# Mutating an antibody Fv against a reactive intermediate/imine deaminase

Target, a reactive intermediate/imine deaminase from Pseudomonadota: MTSILRHNLPGMPPSVSPSSHAVEADGLVFLTGQFGRDLHDPEAPLPDGIAAQTRRTLQNMRSVLADLGLDMRNVVSVRVFLTEFKRDYGEMNQAYAEFFEVDHRPTRTCVGVTQLVRDALVEIDCIAKR

Starting Fv, with heavy (HC) and light (LC) chains each numbered sequentially: VH: EVQLVESGGGLVQPGGSLRLSCAASGFTLSRSAMSWVRQAPGKGLEWVSVIFGGDRTYYADSVKGRFTISRHNSKNTLYLQMNSLRAEDTAVYYCARLFLARSVWGQGTTVTVSS VL: DIVMTQSPSFLSASVGDRVTITCRASQGIFNWLAWYQQKPGKAPKLLIYAASKLQSGVPSRFSGSGSGTEFTLTISSLQPEDFATYYCQQLYDFESATFGQGTKLEIK

In silico complex, binder last:
Amino acid sequence: MTSILRHNLPGMPPSVSPSSHAVEADGLVFLTGQFGRDLHDPEAPLPDGIAAQTRRTLQNMRSVLADLGLDMRNVVSVRVFLTEFKRDYGEMNQAYAEFFEVDHRPTRTCVGVTQLVRDALVEIDCIAKR
Amino acid sequence: EVQLVESGGGLVQPGGSLRLSCAASGFTLSRSAMSWVRQAPGKGLEWVSVIFGGDRTYYADSVKGRFTISRHNSKNTLYLQMNSLRAEDTAVYYCARLFLARSVWGQGTTVTVSS
Amino acid sequence: DIVMTQSPSFLSASVGDRVTITCRASQGIFNWLAWYQQKPGKAPKLLIYAASKLQSGVPSRFSGSGSGTEFTLTISSLQPEDFATYYCQQLYDFESATFGQGTKLEIK
């Protein structure tokens, strides 16, 4: 019997949007997109600049995975959304590389978008495998 | 009710081996990152090891190469295999799930390494 | 590894006093810090998570503050049951979740 598990993690801010923190089916774990918010003080301003926002975004993603008993090596697929693609792509990649070892990098799609919530510079989601 | 219970502590000679066990109830151990933390007599807490899903493991430098963290998913049990024991490994060993508001600790089991 | 340094290592205080204990991280950890209380012969008890969030069942006289590299645990009015050893722990690097060396709080 196949089941779908919807994870809403204690100690994370309650969702104010219609989403779960993660959804799990058949050993695949789908994470809701993260951005550079403070998960424990959601009203705080976003960090300045693409590098700080990328680091916080990926740390937020890493913390959701850790609560589910996973780490970044479990990530198989990533999407990166940038509002200033040409300006920010290089510096985003430098920060991004801090979170993924060369021999364990997931697949990735990175695209430019018109706007992200709260005028974020970057949003990142992922799919992980148990 | 979430609970962790350690066992397997005892007296062992330097160079010896010992395996600690930690039985988990009230949650699925394989869906959490699980840790061992130790405390030498009169000393502070020292993080020792963690195991993640997919059986990825990490160790403090002080134990790397001598200790092995593992688990048995159907028994819902965490283990710490300790080899080449030294006097400085004498401590109370705690099994723990260390994550924000969901942190849970066992009561500890005592390991004494003495000639 | 991220080194966590507590101060003071030892503190003597009276019932009713306000005390503060500090913890410094060797690099930025945002607010991924926990505070624990430990009494002799017992496992540590979580007091504060995410630097400032009070754990369920912990009295409101305990509070935490800070972010980045500097963190503070405050007990606003000491009670007899608060005499214990206190530890900070960083949970920023889950692969090496190190503790401070501890602060022993004793009755004056």
């Amino acid at each position: 019997m196949t089941s779908i598990l919807r994870h809403n993690l204690p100690g994370m801010p309650p969702s104010v949007s219609p989403s779960s923190h993660a959804v799990e089916a058949d050993g695949l774990v789908f994470l809701t997109g993260q951005f550079g918010r403070d998960l424990h003080d959601p009203e705080a301003p976003l960090p300045d600049g693409i590098a700080a926002q990328t680091r916080r975004t990926l740390q937020n993603m890493r913390s959701v995975l850790a609560d589910l008993g996973l780490d970044m090596r479990n990530v198989v697929s990533v999407r990166v959304f940038l509002t200033e693609f040409k300006r920010d792509y290089g510096e985003m990649n430098q920060a991004y590389a801090e979170f993924f070892e060369v021999d364990h990098r997931p697949t990735r799609t990175c695209v430019g978008v018109t706007q992200l919530v709260r005028d974020a510079l970057v949003e990142i989601d992922c799919i992980a495998k148990r | 009710e979430v609970q962790l219970v350690e066992s397997g502590g005892g007296l062992v000679q330097p160079g010896g081996s010992l395996r600690l066990s930690c039985a988990a109830s009230g949650f699925t151990l394989s869906r959490s990152a699980m840790s061992w933390v130790r405390q030498a007599p009169g000393k502070g807490l020292e993080w020792v090891s963690v195991i993640f899903g997919g059986d990825r493991t990490y160790y403090a430098d002080s134990v790397k190469g001598r200790f092995t963290i593992s688990r048995h998913n159907s028994k819902n049990t965490l283990y710490l295999q300790m080899n080449s024991l030294r006097a400085e490994d004498t401590a109370v060993y705690y099994c723990a799930r260390l994550f924000l508001a969901r942190s849970v600790w066992g009561q500890g089991t005592t390991v004494t390494v003495s000639s | 590894d991220i080194v966590m340094t507590q101060s003071p290592s030892f503190l003597s205080a009276s019932v009713g006093d306000r005390v503060t204990i500090t913890c410094r991280a060797s690099q930025g950890i945002f607010n991924w810090l926990a505070w624990y209380q430990q009494k002799p012969g017992k496992a540590p008890k979580l007091l504060i998570y995410a630097a400032s969030k009070l754990q369920s069942g912990v009295p409101s006289r305990f509070s935490g503050s800070g972010s980045g590299t500097e963190f503070t645990l405050t007990i606003s009015s000491l009670q007899p049951e608060d005499f214990a050893t206190y530890y900070c722990q960083q949970l920023y690097d889950f692969e090496s979740a190190t503790f401070g060396q501890g602060t022993k709080l004793e009755i004056k």

All structures and binding effects here come from computer predictions, and none has been measured.

## CDR-H2 and target G69

Round 1. HC G53 forms a backbone-to-backbone hydrogen bond with target G69, and HC Y58 hydrogen-bonds to target D71. What does HC G53A + HC Y58K do?

Prediction: Modelled binding is weaker, and the starting design remains the parent sequence. The complex cannot be placed reliably. Alanine may disturb a close backbone approach that glycine allows, but either mutation could be responsible.

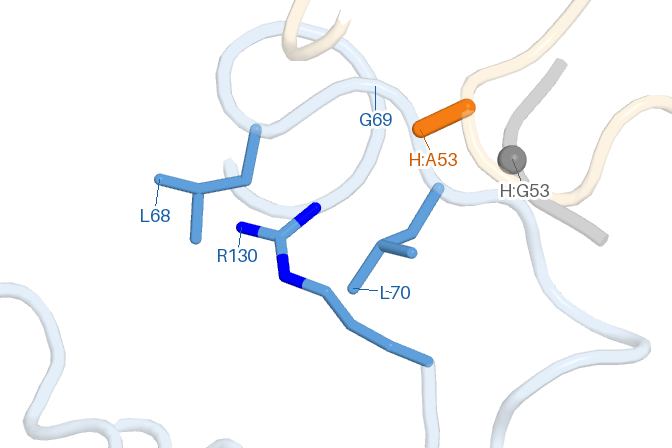
HC G53A near target L68, G69, L70 and R130, with the old side chain gray, the new one orange and target residues blue. Here and below, any dashes link polar atoms that lie close in one sampled model; only those that persist from model to model count as bonds in the text.

## CDR-H3 and target D67

Round 2. HC F99 lies against target M12, S63, A66 and D67. How does HC F99S fare?

Prediction: Computed binding is much stronger, and this becomes the parent sequence. The serine hydrogen-bonds to target D67, while neighbouring HC L100 gains a backbone hydrogen bond to D67 and contact with target S63. Removing the ring probably lets the loop settle against this helix. The gain comes despite losing the HC Y58 hydrogen bond and HC R102's salt bridge to D67.

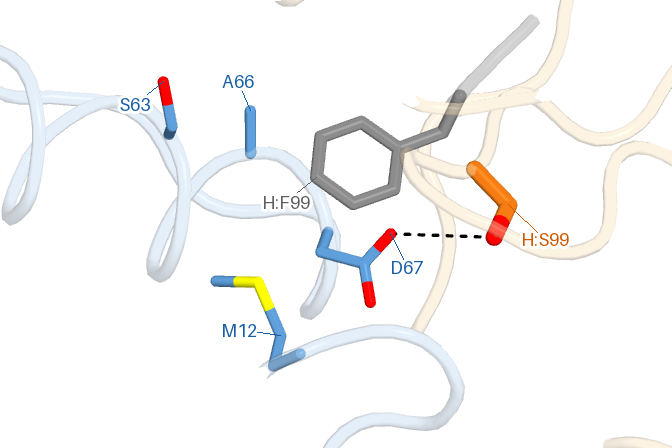
HC F99S with target M12, S63, A66 and D67.

Round 3. HC L100 now touches target M12, S63 and D67, its backbone bonded to D67, and HC A101 rests on target P10. What follows from HC L100F + HC A101I?

Prediction: Binding is expected to be far weaker, so both are dropped. No trustworthy pose emerges. Enlarging adjacent hydrophobic side chains may crowd the loop, though their separate effects are unknown.

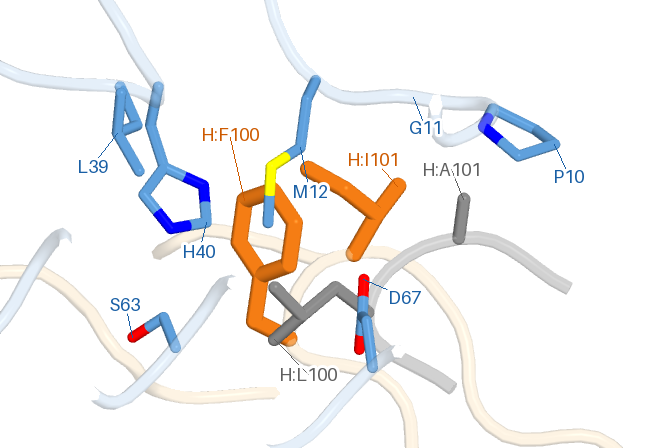
HC L100F + HC A101I near target P10, M12, S63 and D67.

Round 4. HC L100 keeps those contacts, and LC N31 hydrogen-bonds to target D38 and touches target H40. What about HC L100H + LC N31S?

Prediction: The pair gives stronger predicted binding and joins the parent sequence. The histidine keeps leucine's contacts, reaches target G11 and adds a hydrogen bond to D67. LC S31 still touches H40 but gives up D38, and HC Y58 regains its bond to target D71. A polar ring plausibly suits the acidic D67, although the gain belongs to the pair.

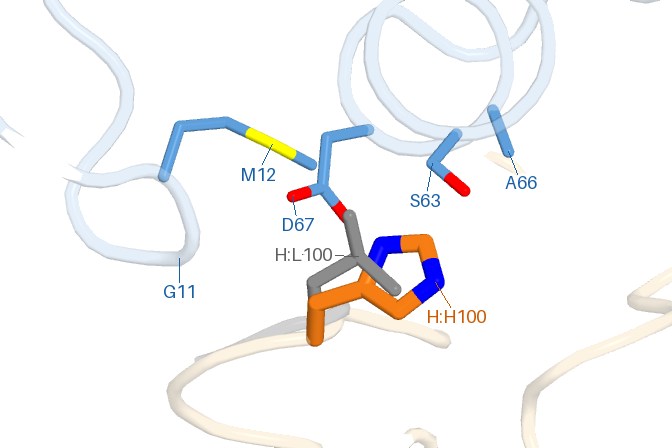
HC L100H with target G11, M12, S63 and D67.

## CDR-H1 and the interface rim

Round 5. HC R31 forms a salt bridge with target E24 and lies against the like-charged target R130. LC Y92 contacts target Q59 and makes a backbone hydrogen bond to it. What happens with HC R31H + LC Y92V?

Prediction: Modelled binding is about the same, and the parent sequence stands. HC H31 touches R130 without the salt bridge, LC V92 only grazes target Q59 and R62, and the HC Y58 bond goes. Relief of charge repulsion may offset these losses, or the lost contacts may matter little.

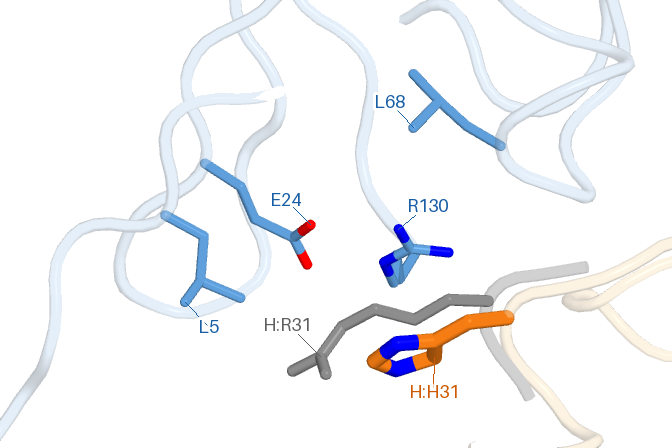
HC R31H with target L5, E24, L68 and R130.

Round 6. HC S30 brushes target R130, while HC F52 sits on target G69, L70 and D71. Where does HC S30G + HC F52W lead?

Prediction: Neither is kept, as predicted binding is much weaker. The antibody docks differently, with HC W52 against target G11, L39 and H40, and HC G30 just reaching target P14. Tryptophan may be too large for the original site, though the glycine could also loosen CDR-H1.

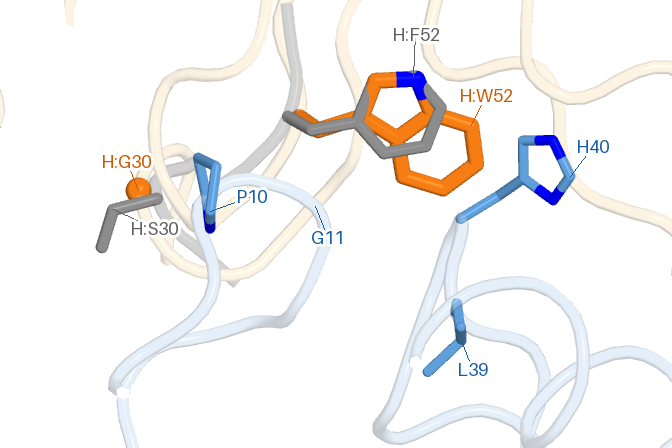
HC S30G + HC F52W near target P10, G11, L39 and H40, with the parent binder overlaid on the variant's pose.

Round 7. HC S32 lightly touches target L68 and G69, and LC F30 packs against target R56 and Q59. What is the effect of HC S32W + LC F30Q?

Prediction: Binding is computed to be stronger, and both enter the parent sequence. HC W32 only skims target D67 and G69, as does LC Q30 with target H40, R56, Q59 and N60. LC S31 gains a backbone hydrogen bond to H40, while HC H100 leaves target M12. Glutamine may suit this polar patch, but such light contacts do not clearly explain the gain.

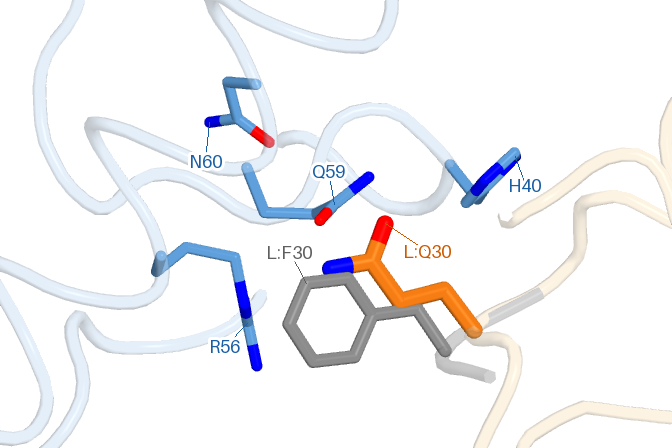
LC F30Q with target H40, R56, Q59 and N60.

## CDR-L3 and the target helix

Round 8. LC Y92 retains its packing and backbone bond with target Q59, and LC F94 covers target A66. How does LC Y92F + LC F94L compare?

Prediction: Modelled binding is far weaker than for the parent sequence, which is retained. Both new side chains touch the same partners as before, but the backbone bond to Q59 disappears. Leucine may cover the small A66 less well than a flat ring does; the contacts alone do not account for so large a drop.

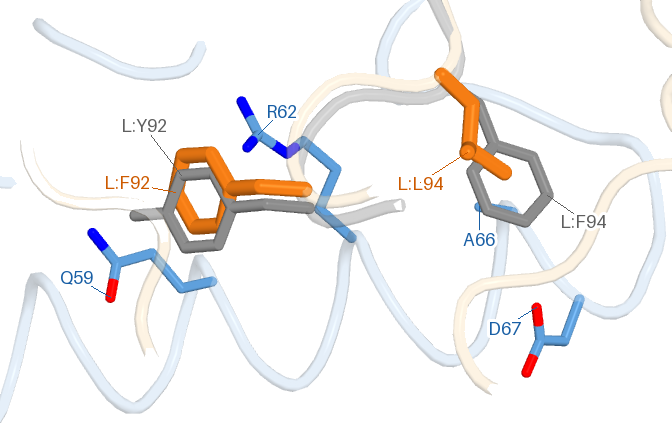
LC Y92F + LC F94L with target Q59, R62, A66 and D67.

Round 9. With LC Y92 still held against target Q59, what does LC Y92M do alone?

Prediction: Computed binding is essentially unchanged, so tyrosine stays. Methionine contacts Q59 without the backbone bond. That bond therefore seems dispensable, which casts suspicion on LC F94L in round 8 without proving it responsible.

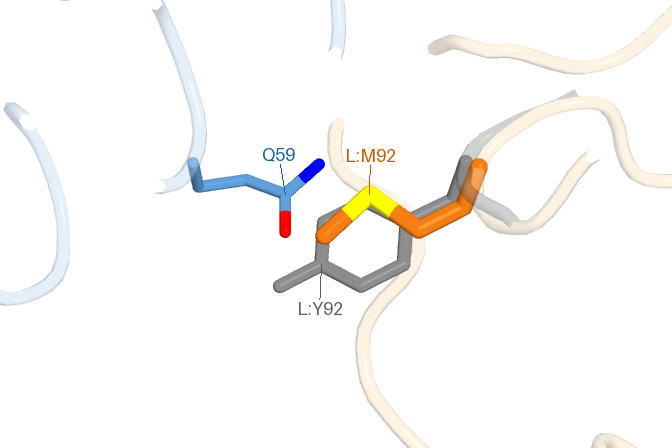
LC Y92M beside target Q59.

## The region around target R130

Round 10. HC R31 lies against target R130, now without its bridge to target E24, and HC S99 only just reaches target D67. What comes of HC R31F + HC S99R?

Prediction: The variant shows much weaker predicted binding and is discarded. Its pose is too uncertain to read. Arginine could in principle pair with D67, but it probably restores the bulk removed in round 2. The phenylalanine may contribute too.

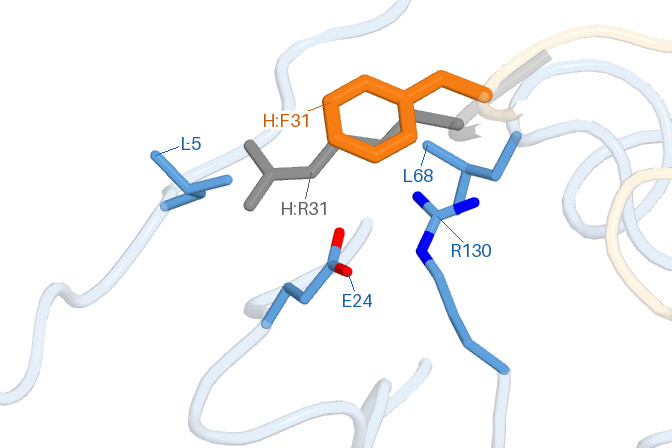
HC R31F near target L5, E24, L68 and R130.

Round 11. HC R31 adjoins target R130, and LC F94 rests on target A66. What does HC R31T + LC F94M bring?

Prediction: Binding is expected to be weaker, leaving the parent sequence in place. Each new residue keeps its partner, and HC H100 regains target M12. Removing the like-charge pairing is not enough for a gain here. Both replacements of LC F94 accompany weaker predicted binding, suggesting that its ring matters, though neither is tested alone.

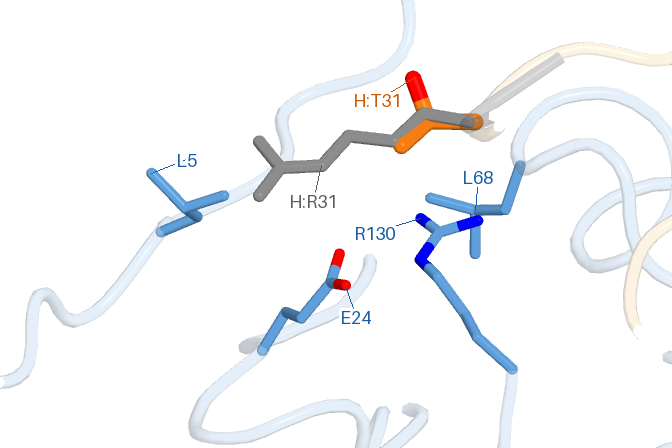
HC R31T with target L5, E24, L68 and R130.

Round 12. HC A33 grazes target A66 and G69, and HC G54 is in slight contact with target N74 and R130. How does HC A33Q + HC G54Q turn out?

Prediction: Computed binding is far weaker, and neither carries forward. HC Q33 meets G69, and HC Q54 lies against R130 and hydrogen-bonds to its backbone. Elsewhere, HC R102 leaves target P10, LC Y92 loses its backbone bond, and LC D93 loses a salt bridge to target R62. The longer side chains may shift the antibody, trading established contacts for local ones.

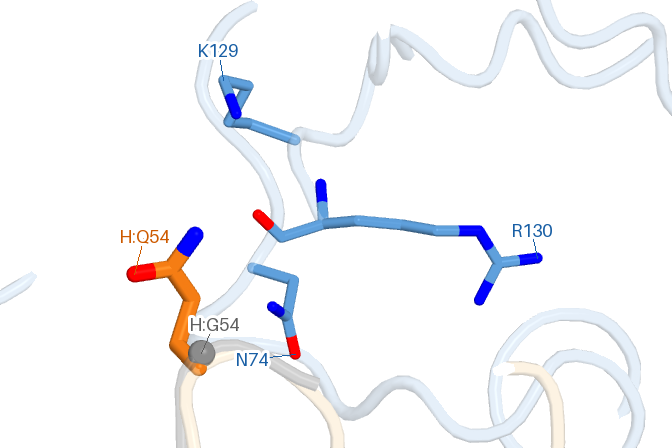
HC G54Q with target N74, K129 and R130.

## CDR-H2 and target D71

Round 13. HC F52 spans target G69, L70 and D71, while LC Y92 packs against and bonds to target Q59. What changes with HC F52Y + LC Y92I?

Prediction: Weaker predicted binding means the parent sequence is kept. Both positions preserve their packing partners, but the backbone bond to Q59 goes and HC R102 leaves target P10. Tyrosine's hydroxyl gains no hydrogen bond and may fit poorly, though isoleucine could share the blame.

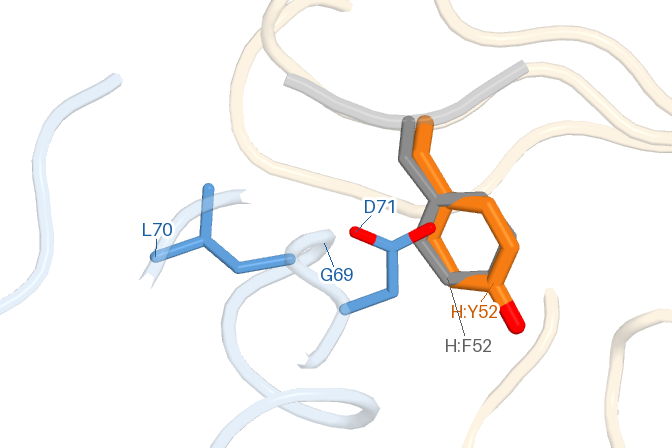
HC F52Y with target G69, L70 and D71.

Round 14. HC G54 sits at the edge of target N74 and R130, and HC Y58 hydrogen-bonds to target D71. What is the result of HC G54S + HC Y58D?

Prediction: Modelled binding is weaker, and both are set aside. HC S54 bonds to D71, while HC D58 finds no lasting partner. HC R31 recovers its bridge to target E24, but backbone bonds from HC G53 to N74 and LC S31 to target H40 vanish. Aspartate may be repelled by D71, and serine may strain the glycine-rich turn.

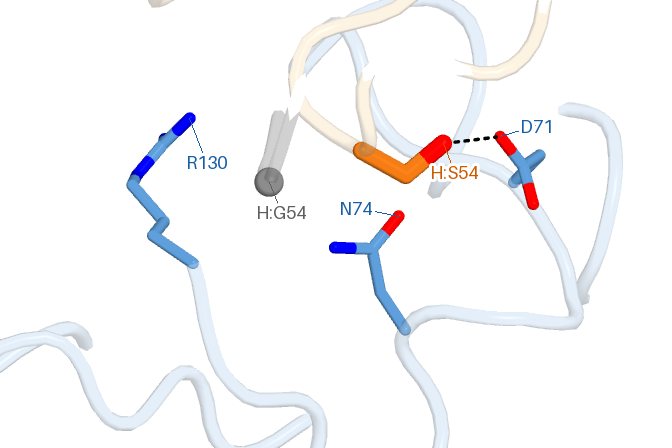
HC G54S with target D71, N74 and R130.

## The whole interface

The best design comes from round 7 and combines HC S32W + HC F99S + HC L100H with LC F30Q + LC N31S. Its interface is modelled with confidence, and its predicted binding is much stronger than the starting design's.

Final sequence: VH: EVQLVESGGGLVQPGGSLRLSCAASGFTLSRWAMSWVRQAPGKGLEWVSVIFGGDRTYYADSVKGRFTISRHNSKNTLYLQMNSLRAEDTAVYYCARLSHARSVWGQGTTVTVSS VL: DIVMTQSPSFLSASVGDRVTITCRASQGIQSWLAWYQQKPGKAPKLLIYAASKLQSGVPSRFSGSGSGTEFTLTISSLQPEDFATYYCQQLYDFESATFGQGTKLEIK

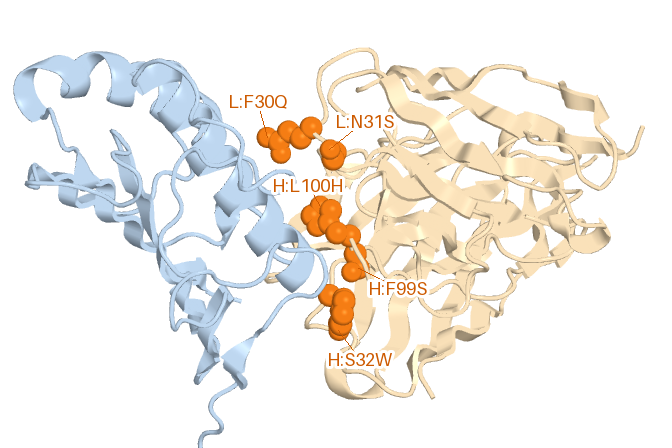
The final complex, with the target pale blue, the binder pale orange and side chains that differ from the start as orange spheres.

The predictions favor a small polar residue at HC 99, the only gain traced to a single mutation, beside a hydrogen-bonding histidine at HC 100 facing target D67. In CDR-H2, they favor phenylalanine at HC 52 over target G69 to D71 and glycines at HC 53 and 54, with HC R56 and HC Y58 supplying positive charge and a hydrogen bond to D71.

The favored light chain places small, polar LC S31 at target H40, aromatic LC W32 against target M12, L39, H40 and S63, and aromatic LC F94 over target A66. Acidic LC D93 and LC E95 pair with target R62. LC 92 tolerates methionine as well as tyrosine.

The predictions argue against bulk at HC 99. More tentatively, since these mutations come in pairs, they disfavor larger hydrophobic residues at HC 100 and 101, larger side chains at HC 33 and 52 to 54, an acid at HC 58, and removing the ring at LC 94.